Client: The target is a lipocalin-like domain-containing protein from Flavobacteriaceae: MKKPILFLALASMVAFTNCSKDDDDTDPIVGTWVSESSITPEGGETTTYKDIWIFEEDHTGAYTDTTNGQVNRETDFIWTKTDEGYEVDYAEEGVRNNETFTIGELLGETTLEKGGALIAMKE

The starting binder is an antibody Fv: VH: EVQLVQSGAEVKKPGSSVKVSCKASGYTFDRYFIHWVRQAPGQGLEWIGEILTDAGRTNYNQKFKDRATLTVDKSTSTAYMELSSLRSEDTAVYYCARNPFGFFFISIPGIWGQGTLVTVSS VL: DIQMTQSPSSVSASVGDRVTITCKASQGIEYYLAWYQQKPGKSPKLLIYAAGNLASGVPSRFSDSGSGTDFTLTISSLQPEDFATYFCQQYDDLPRTFGGGTKVEIK

Predicted complex (target, then binder):
């Protein structure tokens, strides 16, 4: 069941800020974040699992979960930056729970994290 | 063959510390989480924490955060769990386990060591 | 912490029986659940993760179902080597937490 996307007036109020003197003001969450795992059973074929988050500058995004390139589940979402991190509100019920991410670093790569758990890497 | 071989059984007095080792072989030690899980006699499983072997990054179960220390030695492909201020209720089999994937995004105990019995008695 | 409640605590069964074990999470965990098998005196062994993904070498008679809070492990036709204790474990959040276990015993 797909719930309607609610556009919060709060996000539009935040978007009018005047801190634009820096050359690159794109929020670091904006972009594509990927979690990929591959498993090969003994004597069997490799299965590749992939979770993809795409965060857009307009505070929208998309989440996709694939197996061997075939989409299992997907949903749009909205995101909001707070003092605690990046709150994500998924549009489609039953695909993924709402959650708050933070950005970290591991071995020179930028990471998407949840309560210390590593979720994805920025592509 | 992927193997995790743990140090031998320990008998400890209350108030002391124990350091259990977990030597990995059969794979490239880097870029895997090593989990530590314990099981008291006749009881279920309790997650202590995890350490990423490359960076030494740790996550602890808050219950153990003040007493447990997870470390790695990459030169010997060995992970360590040290538990301090031991009490009788710390008597358990302690397991190390590598996450099952060659990448760190699904971080669960996957391939387990044989276990190390730690007995704490007065 | 997310509490995991398993039932039953034990079940008596015969070779060839269908065995069903349930696991309930104290909050929604989507499909982030793993199942483990432990034989007496041995380390746990990963059976299933992420909604029906069998770990390497696990026979197809093992399956799981459920999402959200209610999960079931099924052994479709019990074999002699399946007499063991089974644990569920959630990995939606830290700390990782396990169910109390279900012992499958010979009848």
């Amino acid at each position: 069941m797909k719930k309607p996307i609610l556009f919060l007036a709060l996000a539009s109020m935040v978007a009018f800020t005047n801190c634009s003197k820096d050359d690159d003001d794109t929020d670091p969450i904006v972009g594509t974040w990927v979690s990929e795992s591959s498993i090969t059973p003994e004597g069997g074929e490799t299965t590749t699992y992939k979770d993809i988050w795409i965060f857009e500058e307009d505070h929208t995004g998309a989440y996709t979960d694939t197996t061997n390139g075939q989409v299992n589940r997907e949903t749009d979402f909205i995101w909001t930056k707070t003092d605690e991190g990046y709150e994500v509100d998924y549009a489609e019920e039953g695909v993924r729970n709402n959650e708050t991410f933070t950005i970290g670093e591991l071995l020179g790569e930028t990471t998407l994290e949840k309560g210390g758990a590593l979720i994805a890497m920025k592509e | 063959e992927v193997q995790l071989v743990q140090s031998g059984a320990e008998v400890k007095k209350p108030g002391s510390s124990v350091k259990v080792s977990c030597k990995a072989s059969g794979y490239t030690f880097d870029r895997y989480f090593i989990h530590w899980v314990r099981q008291a006699p006749g009881q279920g499983l309790e997650w202590i924490g995890e350490i990423l072997t490359d960076a030494g990054r740790t996550n602890y179960n808050q219950k153990f955060k003040d007493r447990a220390t997870l470390t790695v030695d990459k030169s010997t492909s060995t992970a360590y769990m040290e538990l301090s201020s031991l009490r009788s209720e710390d008597t358990a089999v302690y397991y190390c386990a590598r996450n099952p994937f060659g990448f760190f995004f699904i971080s669960i105990p996957g391939i387990w060591g044989q276990g190390t019995l730690v007995t704490v008695s007065s | 912490d997310i509490q995991m409640t398993q039932s039953p605590s034990s079940v008596s069964a015969s070779v060839g029986d269908r065995v069903t074990i349930t696991c309930k999470a104290s909050q929604g965990i989507e499909y982030y659940l793993a199942w483990y098998q432990q034989k007496p005196g041995k380390s746990p062994k990963l059976l299933i993760y992420a909604a029906g993904n069998l770990a390497s070498g696990v026979p197809s008679r093992f399956s799981d179902s459920g999402s959200g809070t209610d999960f079931t492990l099924t052994i479709s036709s019990l074999q002699p080597e399946d007499f063991a204790t089974y644990f569920c474990q959630q990995y939606d959040d830290l700390p990782r937490t396990f169910g109390g276990g279900t012992k499958v015993e010979i009848k």

How does it sit on the target?

Consultant: The structures and binding changes here are all computed predictions, not measurements. Numbering is sequential along each chain, rather than by an antibody scheme.

In CDR-H2, VH Leu52 and Asp54 rest against target Leu106 and Leu107, while VH Arg57 forms a salt bridge with target Glu113. In CDR-H3, VH Phe101 meets target Ile39, VH Phe104 covers target Leu118 and Met121, and VH Phe105 lies against target Ser35. VL adds polar contacts around target Arg73, Arg96 and Asn97.

Client: Quick sanity check on VL serine 56 to threonine: predicted gain, loss, or wash?

Consultant: A wash. This CDR-L2 serine only grazes target Pro41 and Glu42, and threonine makes no lasting contact, so its extra methyl group probably has little to engage. Elsewhere, VH Ala55 reaches target Leu107, while VL Asp92 loses its salt bridge to target Lys114. The starting design remains the running best.

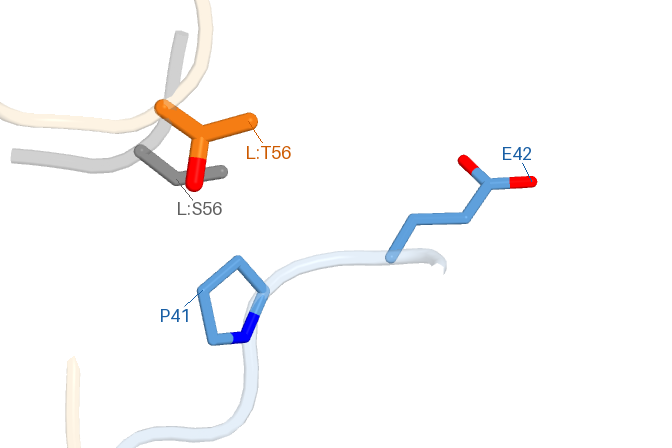
VL serine 56 to threonine, with the old side chain in gray, the new one in orange, and target Pro41 and Glu42 in blue. Only one of the repeated predictions is pictured each time, with dashes for its possible hydrogen bonds; the discussion ignores those that don't recur across predictions.

Client: Is the VH phenylalanine 104 to tyrosine mutant a weaker or stronger partner?

Consultant: Apparently neither, as modelled. Tyrosine keeps the contacts with target Leu118 and Met121 and adds Leu106, but VL Asn53 loses its hydrogen bond to target Tyr49. A hydroxyl seems to offer this nonpolar patch no net benefit, so the substitution is set aside.

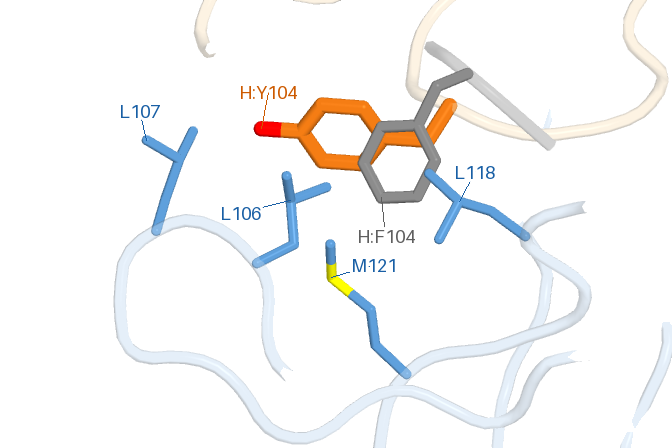
VH phenylalanine 104 to tyrosine, with target Leu106, Leu107, Leu118 and Met121.

Client: Tell me whether VH phenylalanine 105 to leucine leaves binding better or worse.

Consultant: Worse, by prediction. Phenylalanine lies against target Ser35, whereas the mutant cannot be placed reliably, so its contacts are unknown. Perhaps the broad, flat ring fills space that leucine cannot. Phenylalanine stays.

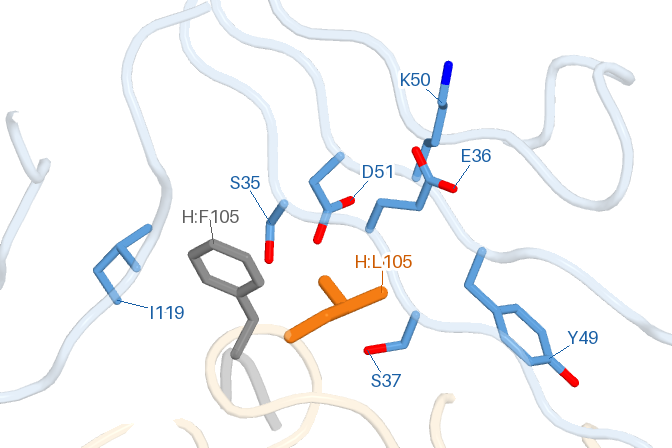
VH phenylalanine 105 to leucine, with target residues including Ser35, Asp51 and Ile119.

Client: Can the VL leucine 94 to tyrosine mutant out-bind the running best?

Consultant: No, it is predicted to fall short. This CDR-L3 leucine fits against target Gly116 and Ala117, and the mutant has no dependable binding geometry. Such small residues bring the target backbone close, which may leave too little room for a long, rigid tyrosine.

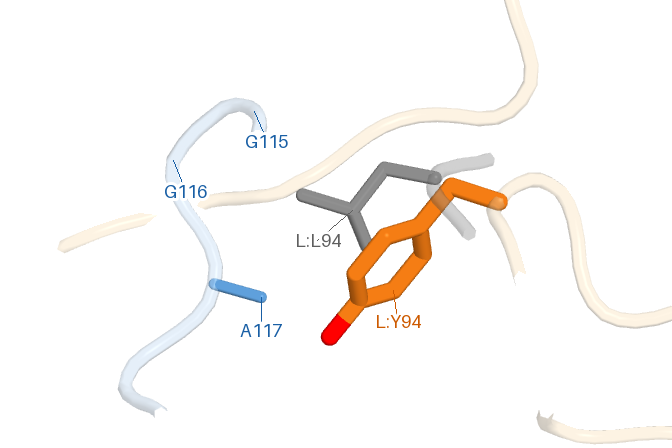
VL leucine 94 to tyrosine, with target Gly115, Gly116 and Ala117.

Client: Is VH leucine 52 to glutamate an improvement over the running best?

Consultant: No, it's a large step backward in predicted binding. Leucine makes a hydrophobic contact with target Leu106. The mutant's placement is uncertain, but a carboxylate there would probably have to shed water without finding a charged partner in return.

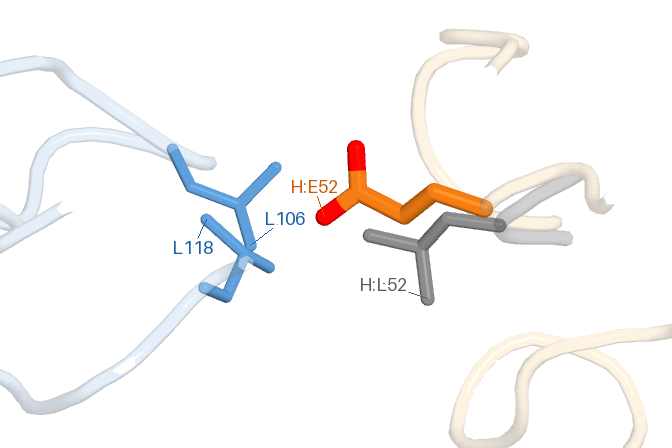
VH leucine 52 to glutamate, laid onto the earlier design's pose, with target Leu106 and Leu118.

Client: A quick check on VH arginine 57 to serine: gain, loss, or wash?

Consultant: A predicted loss. Arginine pairs with target Glu113, hydrogen-bonds to the backbone of target Gly116 and leans on target Leu118. No trustworthy arrangement emerges for the mutant, but serine is uncharged and probably too short to do those jobs. The starting design still leads.

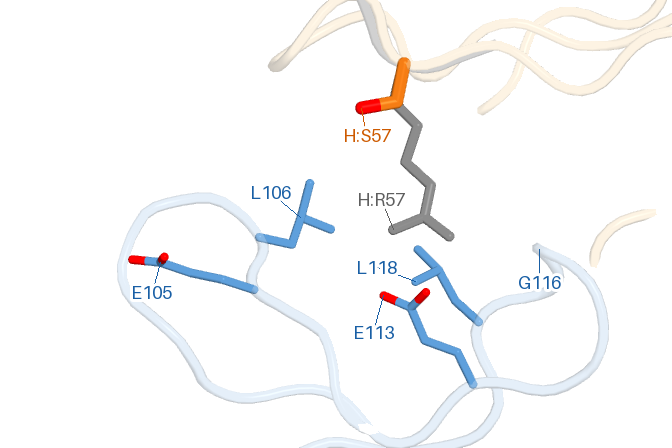
VH arginine 57 to serine, laid onto the earlier design's pose, with target residues including Glu113, Gly116 and Leu118.

Client: Does VH glycine 102 to aspartate make a weaker or stronger partner?

Consultant: Much stronger, it appears from the prediction. Glycine has no persistent contact, whereas aspartate makes a backbone-to-backbone hydrogen bond with target Ser38 and a further hydrogen bond to the same residue. Nearby, VH Phe101 gains target Tyr49 and VH Phe105 gains target Leu118, although the VL Asp92 salt bridge goes.

Replacing flexible glycine may help CDR-H3 settle along this target strand. This mutant becomes the running best.

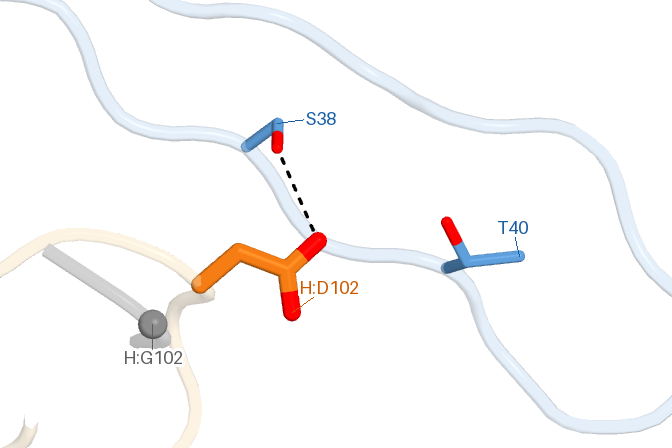
VH glycine 102 to aspartate, with target Ser38 and Thr40.

Client: Tell me whether VH phenylalanine 101 to asparagine binds better or worse than that.

Consultant: Worse, as computed. The ring contacts target Ser37, Ile39 and Tyr49, while asparagine only brushes target Ser38. The binder shifts and picks up other contacts, but VH Asp102 loses its backbone hydrogen bond. The ring probably both buries nonpolar surface and keeps its neighbor aligned with the strand, so it is retained.

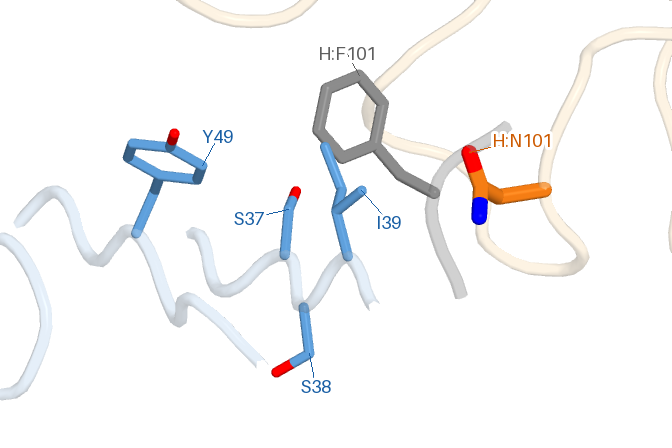
VH phenylalanine 101 to asparagine, with target Ser37, Ser38, Ile39 and Tyr49.

Client: Can the VL glutamate 30 to aspartate mutant out-bind the running best?

Consultant: Yes, it is expected to. In CDR-L1, aspartate preserves glutamate's contact and hydrogen bonds with target Asn97 and also nestles against target Arg96. The shorter side chain may hold the same charge near this basic patch with less flexibility to lose. Meanwhile, VL Tyr49 trades its contact with target Ile39 for a hydrogen bond to target Tyr49. VL Asp30 is carried forward with VH Asp102.

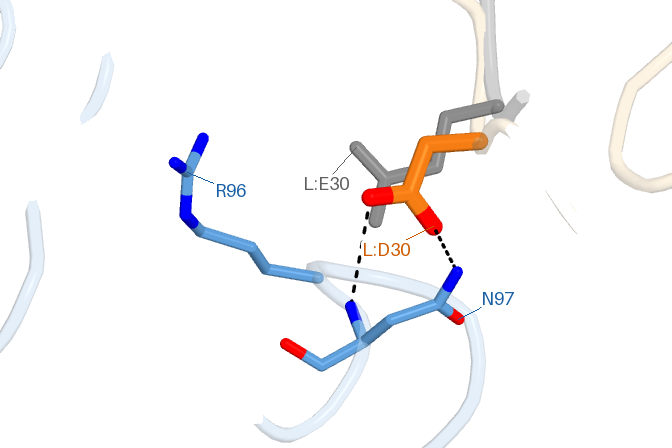
VL glutamate 30 to aspartate, with target Arg96 and Asn97.

Client: Is VH phenylalanine 103 to serine an improvement for binding?

Consultant: Yes, a predicted improvement. The ring scarcely reaches target Glu36, whereas serine sits against target Ser37 and hydrogen-bonds to it. A small polar residue seems to suit this spot better than a mostly idle ring.

Other contacts rearrange too: VH Pro100 and VL Tyr49 meet target Ile39, and VL Ser56 bonds to the backbone of target Glu42, while VH Asp102 keeps only its backbone bond to target Ser38. The serine joins the running best.

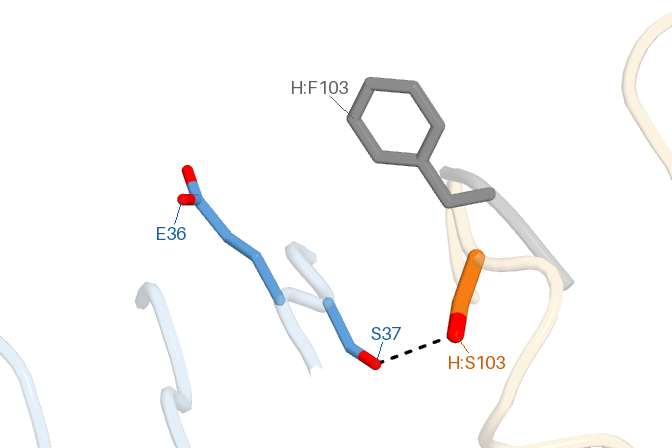
VH phenylalanine 103 to serine, with target Glu36 and Ser37.

Client: Sanity check on VH phenylalanine 105 to arginine: gain, loss, or wash?

Consultant: A loss in modelled binding. By now the ring touches target Ser35 and the whole stretch from Leu118 to Met121. Arginine keeps only target Ser35 and Ile119, and adds a salt bridge to target Asp51. That ion pair apparently cannot repay the lost packing. Together with the leucine result, this suggests the ring's shape matters, and phenylalanine stays.

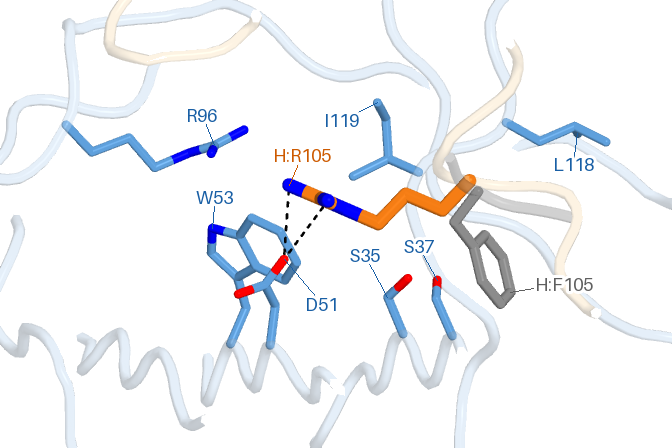
VH phenylalanine 105 to arginine, with target residues including Ser35, Asp51, Leu118 and Ile119.

Client: Is the VH phenylalanine 104 to isoleucine mutant a weaker or stronger partner?

Consultant: Stronger, the prediction suggests. In the running best, phenylalanine contacts target Leu106 and Met121; isoleucine contacts target Leu118 instead. That exchange alone doesn't explain the gain, though a compact, branched side chain may fit this hydrophobic patch more comfortably than phenylalanine or tyrosine. Isoleucine is carried forward.

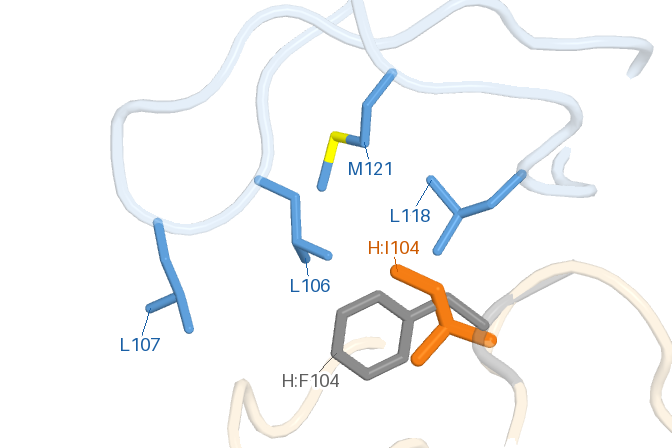
VH phenylalanine 104 to isoleucine, with target Leu106, Leu107, Leu118 and Met121.

Client: Does VL tyrosine 32 to isoleucine leave binding better or worse?

Consultant: Neither; predicted binding looks about equal. This CDR-L1 tyrosine hydrogen-bonds to target Arg96, and isoleucine has no stable contact. The bond may be worth little because water can replace it. The running best keeps tyrosine.

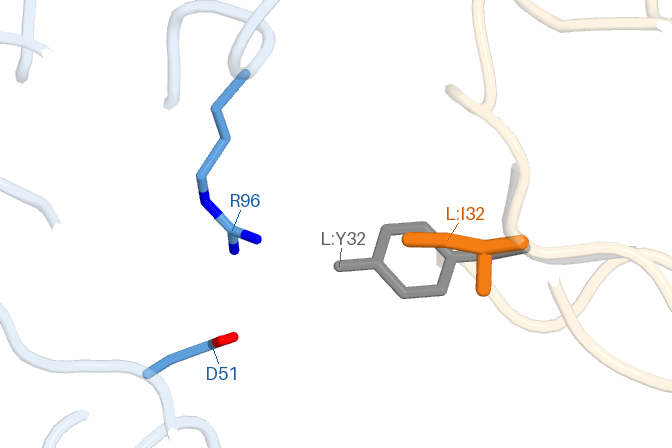
VL tyrosine 32 to isoleucine, with target Asp51 and Arg96.

Client: Can the VL tyrosine 49 to histidine mutant out-bind the running best?

Consultant: No, it ties in the prediction. Both residues at this framework position rest on target Ile39, so either ring seems adequate. The substitution is not kept.

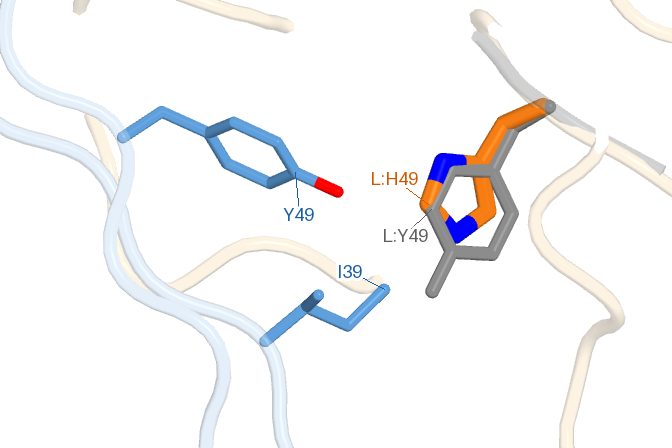
VL tyrosine 49 to histidine, with target Ile39 and Tyr49.

Client: Is VH isoleucine 106 to leucine an improvement over the running best?

Consultant: No, its computed binding is on par. Both isomers contact target Ser37 from CDR-H3, suggesting that the position of the branch matters little here. VH Asn59 and Phe101 each lose a packing contact without evident cost. Isoleucine stays.

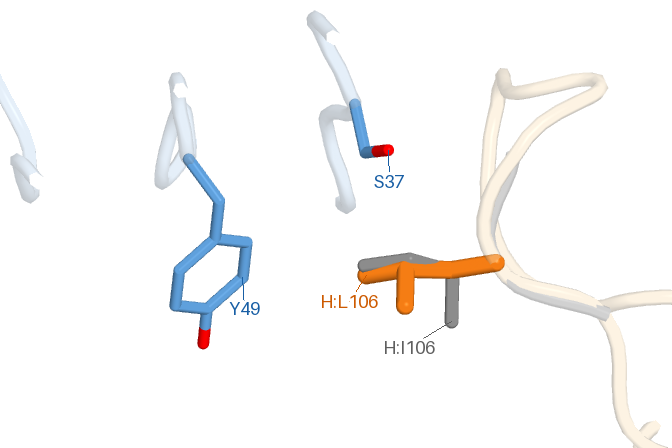
VH isoleucine 106 to leucine, with target Ser37 and Tyr49.

Client: Which design comes out best overall?

Consultant: The one combining VH glycine 102 to aspartate, phenylalanine 103 to serine and phenylalanine 104 to isoleucine with VL glutamate 30 to aspartate. It is predicted to bind far better than the start, and its interface is modelled with confidence.

Its sequence is: VH: EVQLVQSGAEVKKPGSSVKVSCKASGYTFDRYFIHWVRQAPGQGLEWIGEILTDAGRTNYNQKFKDRATLTVDKSTSTAYMELSSLRSEDTAVYYCARNPFDSIFISIPGIWGQGTLVTVSS VL: DIQMTQSPSSVSASVGDRVTITCKASQGIDYYLAWYQQKPGKSPKLLIYAAGNLASGVPSRFSDSGSGTDFTLTISSLQPEDFATYFCQQYDDLPRTFGGGTKVEIK

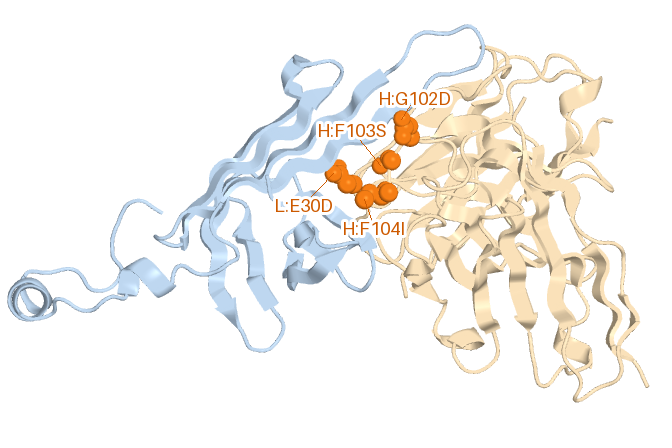
The whole final complex, with the target in pale blue, the binder in pale orange and side chains that differ from the start as orange spheres.

Client: So what does this target want from a binder?

Consultant: The predictions favor a CDR-H3 that hydrogen-bonds to the target strand at Ser37 and Ser38, through serine at VH 103 and aspartate at VH 102. Around that polar pair they favor hydrophobic side chains: phenylalanine at VH 101 against target Ile39 and Tyr49, isoleucine at VH 104 against target Leu118, and phenylalanine at VH 105 across target Ser35 and Leu118 to Met121.

Beyond that loop, they favor leucine at VH 52 for target Leu106, arginine at VH 57 for target Glu113, and leucine at VL 94 for target Gly116 and Ala117. A short acidic residue suits VL 30, although its partner varies: in the final complex it forms a salt bridge with target Arg73. VL 32, 49 and 56 and VH 106 tolerate the alternatives tried, without gain.

The predictions argue against replacing the rings at VH 101 and 105, shortening VH Arg57 to serine, enlarging VL Leu94 to tyrosine and, above all, putting a negative charge at VH 52 against the target's leucine patch.